# Designing an antibody Fv against a Paenibacillus hydrolase

The target is a Zn-dependent hydroxyacylglutathione hydrolase from Paenibacillus, possibly a single domain of it: MTAREMHAQEVAMKAIDREELFILDVRNPSDFEEWKIEGRNFQLLNIPYFDLIDGVEEILDQIPSELEVLVVCAKEGSSIMVADMLAEQGRSVAYLKGGMKAGANILYR

The starting binder is an antibody Fv: VH: QVQLKQSGPGLVQPSQSLSITCTVSGFSLTDYIVHWVRQSPGKGLEWLGLIYPKGRTSYSPAFISRLSISEDNSKSQVFFKMNSLQADDTAIYFCARWDDEDFPGGMDYWGQGTSVTVSS VL: DIVMTQSQKFMSTTVGDRVSITCKASQNIGNNLAWYQQKPGQSPKLLIYSASSRHTGVPDRFTGSGSGTDFTLTISNMQSEDLADYFCQQSYIFPLITFGGGTKLEIK

The two are predicted to dock like this:
């Protein structure tokens, strides 16, 4: 399986429609604390990409298998890497096109 | 603004140890990987090793037997130590921050360099 | 080990020219390539990462292209401040990093 691309507009619509979404934010801790994607039925987890360079096996028990997982980083490179790792582990996965930087105008609240 | 400032000796006797301190500002060592790279006329740029946030290290196989990298987050400092220097270790030594915005990235900010001459 | 080859050690150019600097990897490295500029007495400065993405503040006359094994840094409308050494860098199996030997741009 390979990760699909998700755009910020889709994420915003999921928040408005109160859909469930699991967001894995792989940015550094300071960027995550400054601001993060939020939605009433979204679950958020921050695990910086540098903790995942060797694989995702140790964090799989924190990642639901029934929900689509959206991986985000500042742009998209780290999120694609981690999303592909999760997809190889059988998760339904997307990455945010253009990352938090491109999505900020739509997603920042 | 992001800065990496390096200190340490410039002249080292053969077989002695080299110690360089890289003091960072404008970012936290809990957020960024820091690399060490050296540059010499004969060998160009050579990657030596790195330290991850939380202190895990990786070293180039060519240097692993004599290289140690550590950090003190409370002082915003990364410490570089290399043992058993020889003449061909004469180089400019840099610390550099790995870009966190995207992957694969690059070393987006570099220290000013520490010129090291190994002579007897 | 992944060897990065910059076959031209020196390139002569004039202000206003278009210059292309090449870098070849000994194996497929995807887009795991960065370009650096270095002026005498200074530290390297990141220009391009991920083969084609400009680092913040880099003028748009600098363009990175290529993937796999063959990569090019192109400078359009060459300026006098662009006279420098240029190095490529691979990170395909992070953290094992290697650099190209460099290409020095000189005035004709």
């Amino acid at each position: 399986m390979t990760a699909r691309e998700m755009h910020a507009q889709e994420v915003a619509m999921k928040a408005i429609d109160r859909e469930e979404l699991f967001i894995l934010d792989v940015r550094n801790p300071s960027d995550f604390e400054e601001w993060k994607i939020e939605g009433r039925n979204f679950q958020l987890l921050n695990i910086p990409y540098f903790d995942l360079i060797d694989g995702v096996e140790e964090i799989l028990d924190q990642i639901p298998s029934e929900l689509e997982v959206l991986v985000v980083c500042a742009k998209e490179g780290s999120s694609i890497m981690v999303a592909d790792m999760l997809a190889e582990q059988g998760r339904s996965v997307a990455y945010l096109k253009g990352g938090m930087k491109a999505g900020a105008n739509i997603l920042y609240r | 603004q992001v800065q990496l400032k390096q200190s340490g000796p410039g002249l080292v006797q053969p077989s002695q140890s080299l110690s360089i301190t890289c003091t960072v500002s404008g970012f936290s060592l809990t957020d960024y990987i820091v690399h060490w790279v050296r540059q010499s006329p004969g060998k160009g740029l050579e990657w030596l090793g790195l330290i991850y946030p939380k202190g895990r290290t990786s070293y180039s196989p060519a240097f692993i037997s004599r290289l140690s990298i550590s950090e003190d987050n409370s002082k915003s400092q990364v410490f570089f130590k290399m043992n058993s220097l020889q003449a061909d270790d004469t180089a400019i030594y840099f610390c550099a921050r790995w870009d966190d915005e995207d992957f694969p990235g690059g070393m987006d900010y570099w220290g000013q360099g520490t010129s090291v001459t190994v002579s007897s | 080990d992944i060897v990065m080859t910059q076959s031209q050690k020196f390139m002569s150019t004039t202000v206003g020219d278009r210059v292309s600097i090449t870098c070849k990897a000994s194996q497929n490295i995807g887009n795991n390539l960065a370009w650096y500029q270095q002026k005498p007495g200074q530290s390297p400065k990141l220009l391009i990462y991920s083969a084609s993405s400009r680092h913040t503040g880099v003028p748009d006359r600098f363009t990175g292209s290529g993937s796999g094994t063959d990569f090019t840094l192109t400078i359009s409308n060459m300026q006098s401040e662009d006279l420098a050494d240029y190095f490529c860098q691979q990170s395909y199996i992070f953290p094992l990093i290697t650099f190209g030997g460099g290409t020095k741009l000189e005035i004709k």

The site combines a nonpolar patch on the target (Tyr49, Phe50, Ile53, Gly77 and Met81) with polar and charged residues such as Asn28, Ser30, Glu33, Asp54, Lys75 and Ser78. Numbering is sequential along each chain, with no antibody scheme applied.

All structures and changes in binding here are computed, and none has been checked by experiment. Each round modifies the best design so far and is compared with it.

## Round 1

Is the variant with heavy-chain p.Ile33Val and p.Trp98Ile predicted to gain or lose affinity for the target?

It is predicted to lose a great deal. Heavy-chain Ile33 in CDR-H1 rests against target Phe50, while Trp98 in CDR-H3 grazes target Tyr49. The variant has no reliable pose. Both replacements remove hydrophobic bulk, which may leave gaps or undermine the loops.

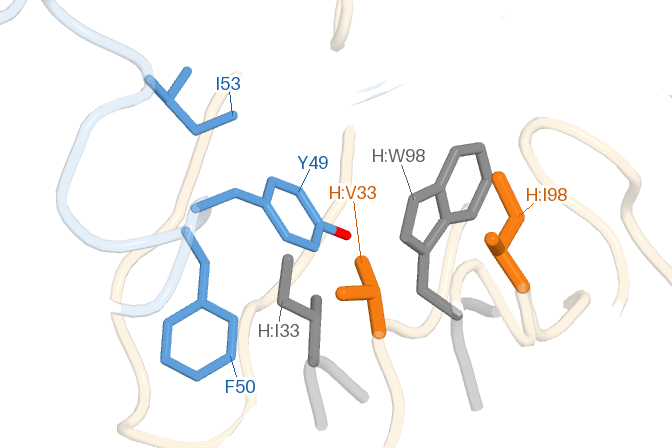
Heavy-chain p.Ile33Val and p.Trp98Ile near target Tyr49, Phe50 and Ile53, with old side chains gray, new ones orange and target residues blue. In every panel, a dashed line is a polar contact in that particular model; only those that persist from model to model count as bonds in the text.

## Round 2

How do heavy-chain p.Thr30Arg and p.Phe103Leu alter recognition of the target?

Predicted recognition improves, and both replacements are carried forward. In CDR-H1, Thr30 only brushes target Pro29 and Phe50, whereas the long, positive arginine hydrogen-bonds to target Ser30 and forms a salt bridge with Glu33.

In CDR-H3, leucine keeps the phenylalanine's packing on target Tyr49, Gly77 and Ser78 but loses Met81. Heavy-chain Ile33 also slips off target Phe50. The arginine is the more plausible source of the gain, although it is not tested alone.

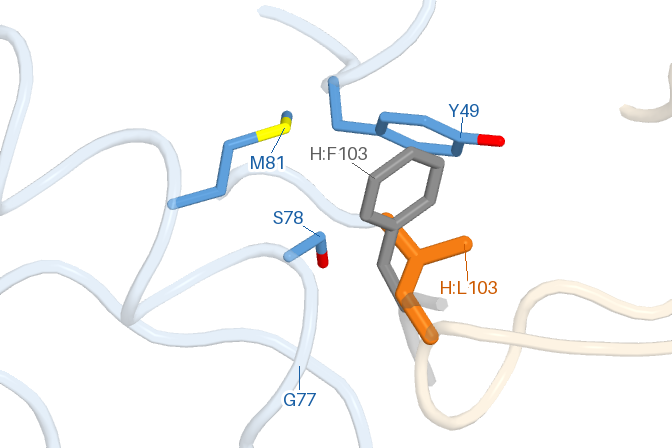
Heavy-chain p.Phe103Leu beside target Tyr49, Gly77, Ser78 and Met81.

## Round 3

What impact do heavy-chain p.Arg56Asn and p.Asp102Phe have on predicted binding strength?

Predicted strength decreases. Arg56 in CDR-H2 forms a salt bridge with target Asp54, which the short, neutral asparagine cannot replace. Asp102 in CDR-H3 lies against target Lys75 and hydrogen-bonds to the Gly77 backbone, while phenylalanine merely skims Lys75 and Ser78.

Heavy-chain Ile33, Lys54 and Leu103 gain packing on target Phe50, Asp51 and Met81 respectively, apparently too little to offset the lost polar bonds.

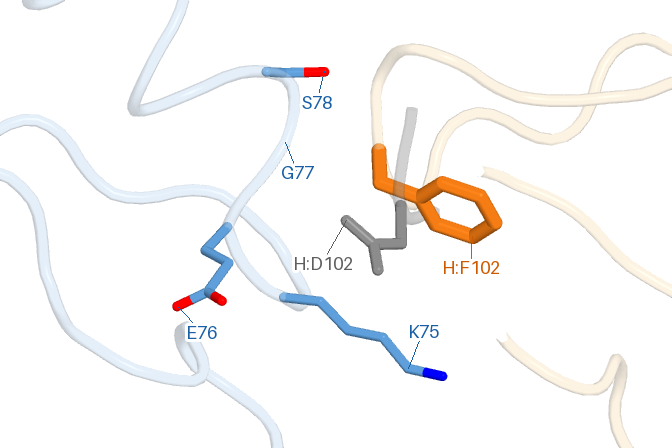
Heavy-chain p.Asp102Phe beside target Lys75, Glu76, Gly77 and Ser78.

## Round 4

Briefly, what do heavy-chain p.Asp102Arg and p.Leu103Trp mean for binding?

They are predicted to impair it severely. No trustworthy complex emerges. Arginine puts a positive charge where aspartate meets target Lys75, and tryptophan may be too large for leucine's place against target Gly77 and Ser78.

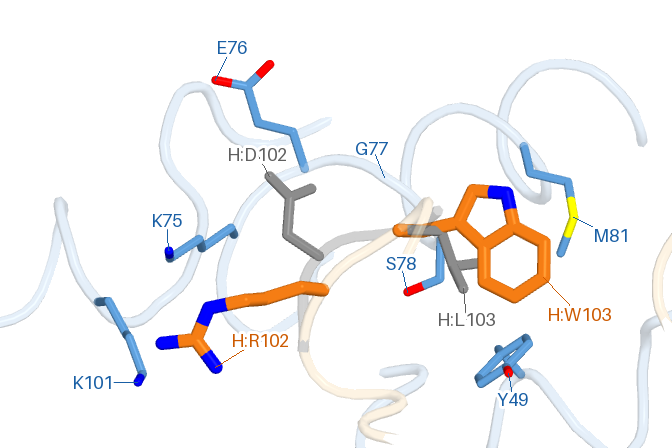
Heavy-chain p.Asp102Arg and p.Leu103Trp near target Tyr49, Lys75, Gly77, Ser78 and Met81.

## Round 5

What do heavy-chain p.Tyr32Glu and p.Asp100Glu do to binding?

They greatly weaken predicted binding. Position 32 in CDR-H1 just grazes target Asn28 with either side chain. In CDR-H3, Asp100 packs against and hydrogen-bonds to target Tyr49. The longer glutamate keeps that packing but moves its hydrogen bond to Asn28, against which it also rests.

Heavy-chain Leu103 gains a backbone hydrogen bond to target Ser78 and contact with Met81. However, heavy-chain Arg30 loses its bonds to target Ser30 and Glu33, and heavy-chain Glu101 stops packing on target Lys101. These remote losses may outweigh the gains.

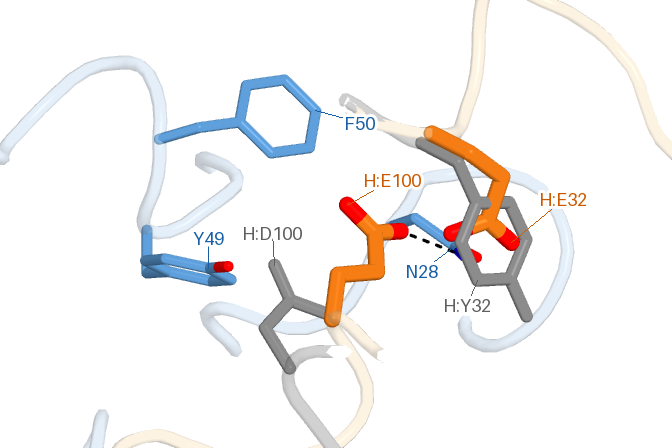
Heavy-chain p.Tyr32Glu and p.Asp100Glu near target Asn28, Tyr49 and Phe50.

## Round 6

Is affinity expected to rise or fall with heavy-chain p.Arg30Tyr and p.Pro53Ile?

It is expected to fall sharply. The binder's placement becomes uncertain. Tyrosine cannot reproduce arginine's salt bridge with target Glu33. Pro53 in CDR-H2 sits against target Phe50, and isoleucine, though also nonpolar, lacks the ring that restrains the backbone.

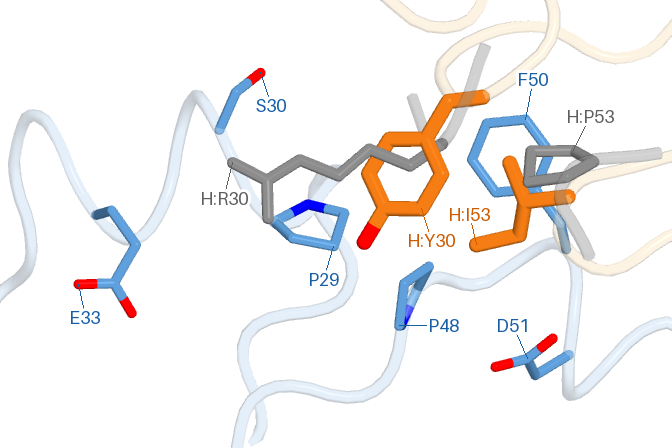
Heavy-chain p.Arg30Tyr and p.Pro53Ile near target Pro29, Ser30, Glu33 and Phe50.

## Round 7

How does recognition change with heavy-chain p.Asp31Glu and p.Pro53Ser?

Predicted recognition becomes much worse. Asp31 in CDR-H1 nestles against target Asn28 and Ser30, hydrogen-bonding to both the side chain and backbone of Ser30. The variant finds no convincing pose. Glutamate may overshoot those partners, while serine offers target Phe50 less nonpolar surface than proline.

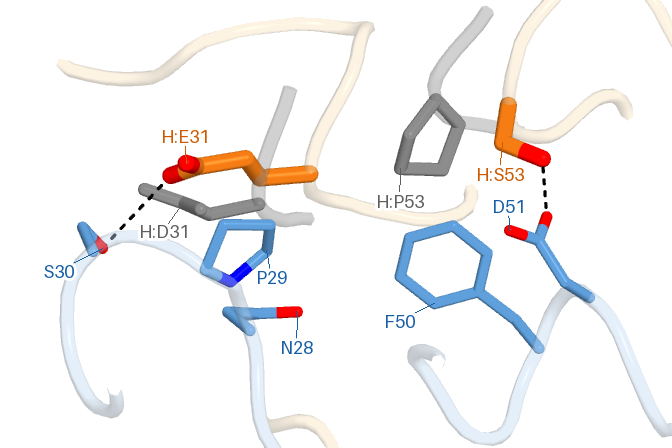
Heavy-chain p.Asp31Glu and p.Pro53Ser near target Asn28, Ser30 and Phe50.

## Round 8

How is computed binding strength affected by heavy-chain p.Pro53Phe and light-chain p.Tyr49Leu?

Computed strength drops steeply. The model cannot settle on a complex. Phenylalanine may crowd target Phe50 where the compact proline fits. Leucine also removes the hydroxyl with which light-chain Tyr49, a framework residue, hydrogen-bonds to target Lys75.

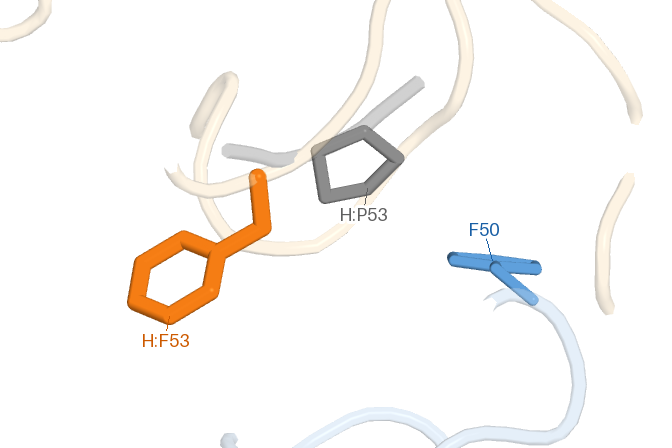
Heavy-chain p.Pro53Phe beside target Phe50.

## Round 9

In short, how does binding fare with heavy-chain p.Asp31Glu and p.Leu103Gly?

It is predicted to suffer badly. Glutamate again lengthens the side chain bonded to target Ser30, and glycine removes the one lying on target Tyr49, Gly77 and Ser78. Either could explain the absence of a dependable pose.

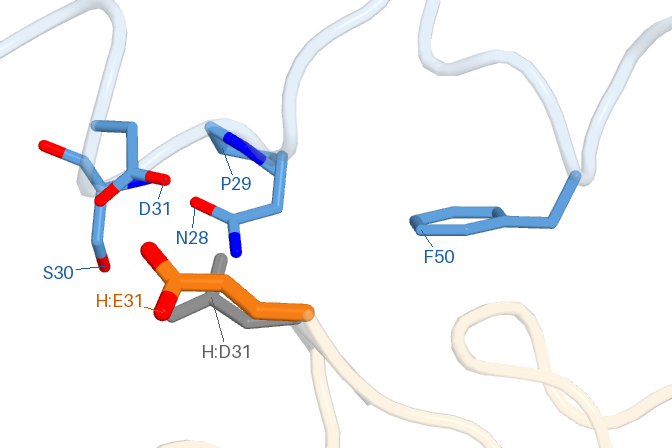
Heavy-chain p.Asp31Glu near target Asn28, Pro29, Ser30 and Asp31.

## Round 10

What happens to binding with heavy-chain p.Arg30His and p.Pro53Tyr?

Modelled binding is greatly impaired, and the interface is left undefined. Histidine is shorter than arginine and usually neutral, making it a poorer partner for target Glu33. Tyrosine may disturb the loop shape that proline presents to target Phe50.

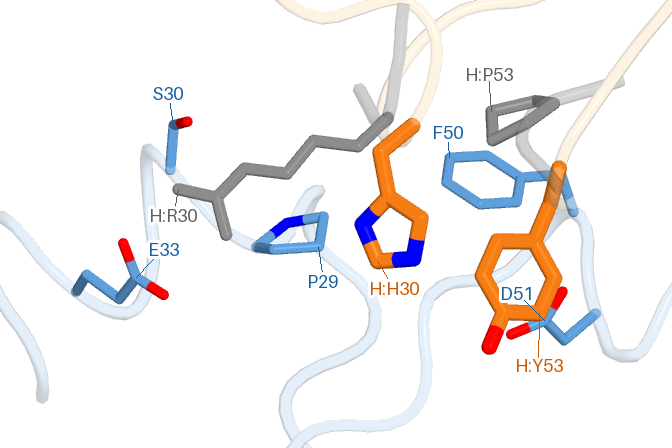
Heavy-chain p.Arg30His and p.Pro53Tyr near target Ser30, Glu33, Phe50 and Asp51.

## Round 11

Would the variant with heavy-chain p.Asp99Asn and light-chain p.Leu96Ser be expected to gain or lose affinity?

It is expected to gain affinity, and both replacements join the best design so far. Neither position, in CDR-H3 and CDR-L3 respectively, touches the target consistently before or after. Elsewhere, heavy-chain Ile33 regains target Phe50, and heavy-chain Glu101 forms a backbone-to-backbone hydrogen bond with target Lys75.

The effect is presumably indirect. Removing a charge from the acidic CDR-H3, or bulk from CDR-L3, may let the loops settle differently.

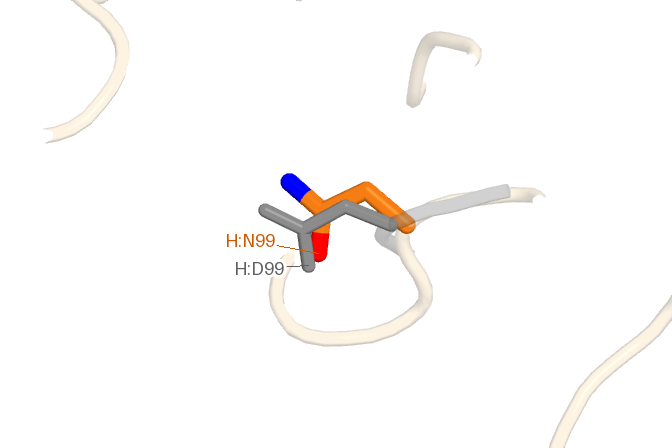
Heavy-chain p.Asp99Asn, with no target residue close enough to be drawn.

## Round 12

How do heavy-chain p.Asp31Asn and p.Leu103His affect recognition?

Predicted recognition worsens greatly, with no credible binding arrangement. Asparagine matches aspartate's size but lacks its charge, which may weaken the hydrogen bonds to target Ser30. Histidine brings polarity where leucine now packs on target Met81 as well as Tyr49, Gly77 and Ser78.

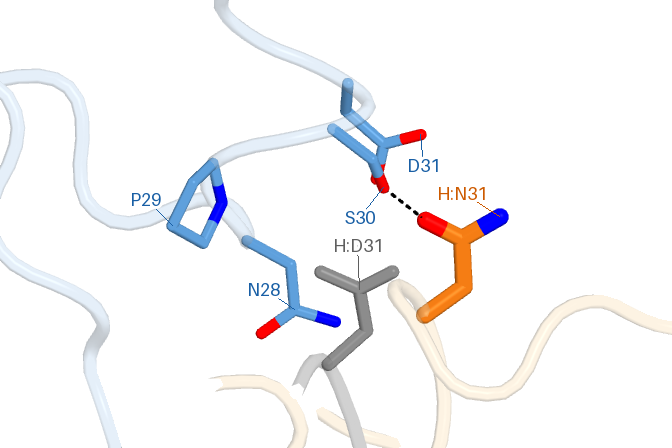
Heavy-chain p.Asp31Asn near target Asn28, Pro29, Ser30 and Asp31.

## Round 13

What is the effect of heavy-chain p.Arg56His and p.Leu103Tyr on modelled binding strength?

Predicted strength decreases markedly, and the pose becomes unreliable. Histidine is unlikely to sustain arginine's salt bridge with target Asp54. Tyrosine adds a ring and a hydroxyl that leucine's largely nonpolar niche by target Tyr49 and Met81 may not accommodate well.

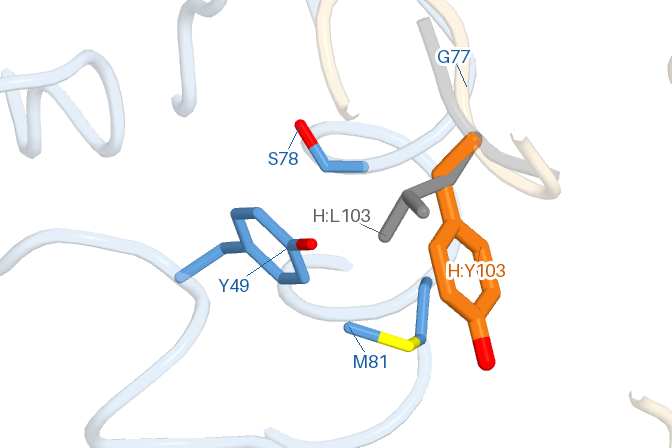
Heavy-chain p.Leu103Tyr beside target Tyr49, Gly77, Ser78 and Met81.

## Round 14

Briefly, how do heavy-chain p.Leu103Val and light-chain p.Tyr49Val bear on binding?

They are predicted to impair it. The shorter heavy-chain Val103 still meets target Tyr49 and Ser78 but loses Gly77 and Met81, suggesting that it underfills the space. Light-chain Val49 cannot make tyrosine's hydrogen bond to target Lys75, and heavy-chain Glu101 loses its backbone bond to the same lysine.

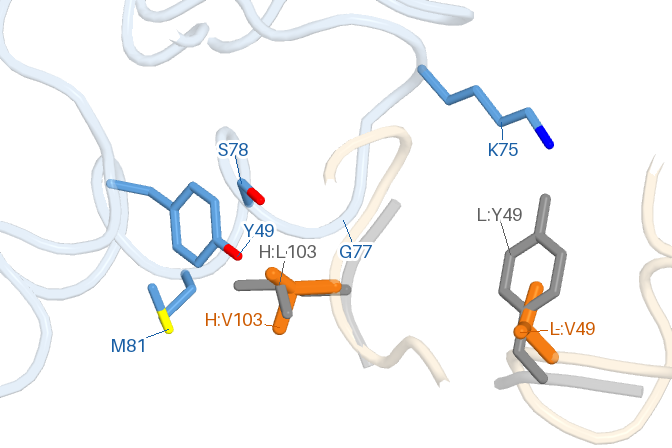
Heavy-chain p.Leu103Val and light-chain p.Tyr49Val near target Tyr49, Lys75, Gly77, Ser78 and Met81.

## Round 15

What do heavy-chain p.Asp102Tyr and p.Leu103Asn do to the interaction?

They severely weaken it in the prediction, which yields no clear pose. The pair probably mismatches both surfaces: a neutral ring replaces the acid by target Lys75 and Gly77, and a polar amide replaces the leucine by target Tyr49 and Met81.

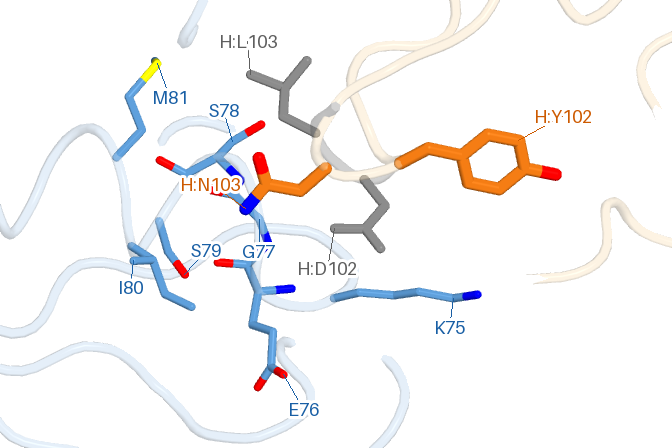
Heavy-chain p.Asp102Tyr and p.Leu103Asn near target Lys75, Gly77, Ser78 and Met81.

## Round 16

Are heavy-chain p.Arg30Leu and p.Leu103Tyr likely to raise or lower the predicted affinity?

They are predicted to lower it greatly. Arg30 packs on target Pro29 and bonds to Ser30 and Glu33, whereas leucine only brushes Pro29 and Phe50. Tyrosine at position 103 retains target Tyr49, Ser78 and Met81 but loses Gly77. The missing salt bridge and the altered fit could both contribute.

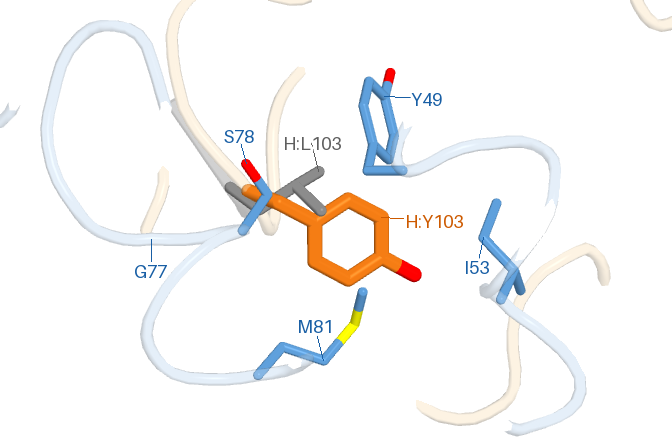
Heavy-chain p.Leu103Tyr near target Tyr49, Ile53, Gly77, Ser78 and Met81.

## Round 17

How is recognition altered by heavy-chain p.Asp31Gln and p.Tyr32Arg?

Computed recognition deteriorates sharply, leaving the binder's position in doubt. Glutamine changes both the length and charge of the aspartate bonded to target Ser30. Arginine replaces a tyrosine that hardly meets target Asn28, and may disturb CDR-H1 itself.

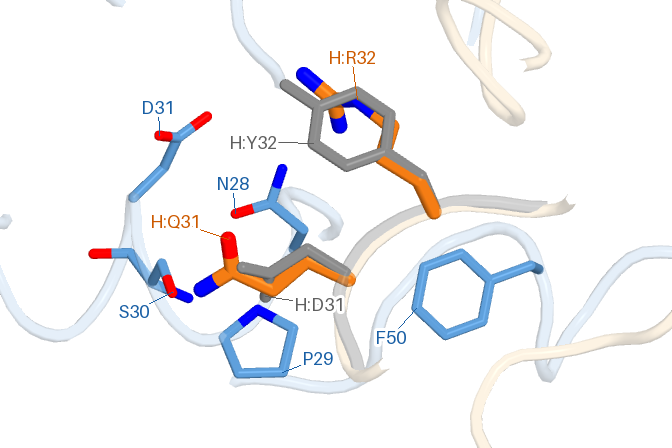
Heavy-chain p.Asp31Gln and p.Tyr32Arg near target Asn28, Ser30, Asp31 and Phe50.

## Round 18

What impact do heavy-chain p.Leu103Phe and light-chain p.Pro95Ser have on predicted binding strength?

Predicted strength increases, and both replacements are kept. The restored phenylalanine meets the same target residues as leucine: Tyr49, Gly77, Ser78 and Met81. Light-chain position 95 in CDR-L3 makes no lasting contact in either form, and heavy-chain Glu101 loses its backbone bond to target Lys75.

These contacts do not explain the gain. The ring may fill the space more fully, or serine may relax CDR-L3.

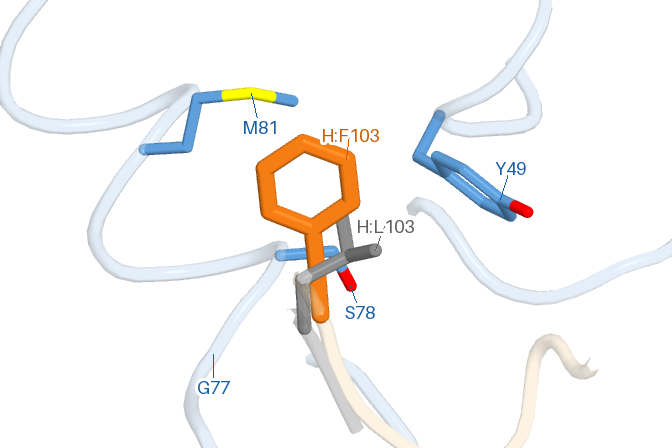
Heavy-chain p.Leu103Phe beside target Tyr49, Gly77, Ser78 and Met81.

## What this target wants from a binder

The best design overall comes from round 18: VH: QVQLKQSGPGLVQPSQSLSITCTVSGFSLRDYIVHWVRQSPGKGLEWLGLIYPKGRTSYSPAFISRLSISEDNSKSQVFFKMNSLQADDTAIYFCARWNDEDFPGGMDYWGQGTSVTVSS VL: DIVMTQSQKFMSTTVGDRVSITCKASQNIGNNLAWYQQKPGQSPKLLIYSASSRHTGVPDRFTGSGSGTDFTLTISNMQSEDLADYFCQQSYIFSSITFGGGTKLEIK

It differs from the start by heavy-chain p.Thr30Arg and p.Asp99Asn and light-chain p.Pro95Ser and p.Leu96Ser. Its predicted binding is far better, and its interface is modelled with confidence.

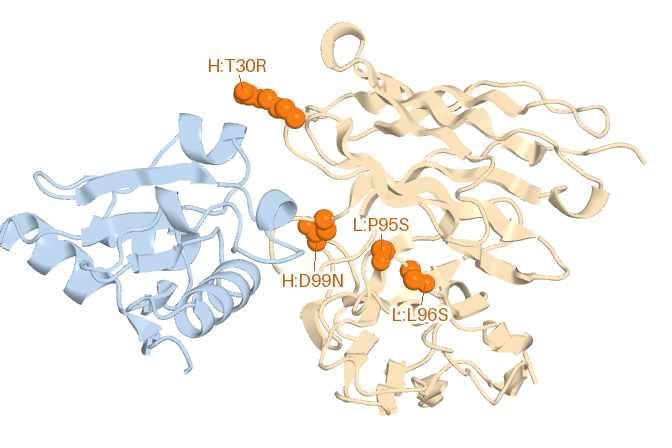
The whole final complex, with the target pale blue, the binder pale orange and side chains that differ from the start as orange spheres.

Because replacements come in pairs, each position's preference is an inference. The predictions favor a nonpolar core, with heavy-chain Ile33, Tyr52 and Pro53 on target Phe50 and light-chain Phe94 on target Ile53. Heavy-chain position 103 appears to need phenylalanine or leucine against target Tyr49, Gly77, Ser78 and Met81.

Around this core, they favor long, positive heavy-chain side chains, Arg30 and Arg56, facing target Glu33 and Asp54. They also favor short acids as hydrogen-bond acceptors: heavy-chain Asp31 for target Ser30, Asp100 for Asn28, and Asp102 for the Gly77 backbone beside Lys75. Positions just off the interface, heavy-chain 99 and light-chain 95 and 96, seem to welcome small, neutral, polar residues.

The predictions argue against replacing heavy-chain Pro53 or Asp31, even conservatively, and against giving up either arginine, heavy-chain Asp102 or light-chain Tyr49. At heavy-chain position 103, they disfavor anything smaller than leucine, bulkier than phenylalanine, or polar.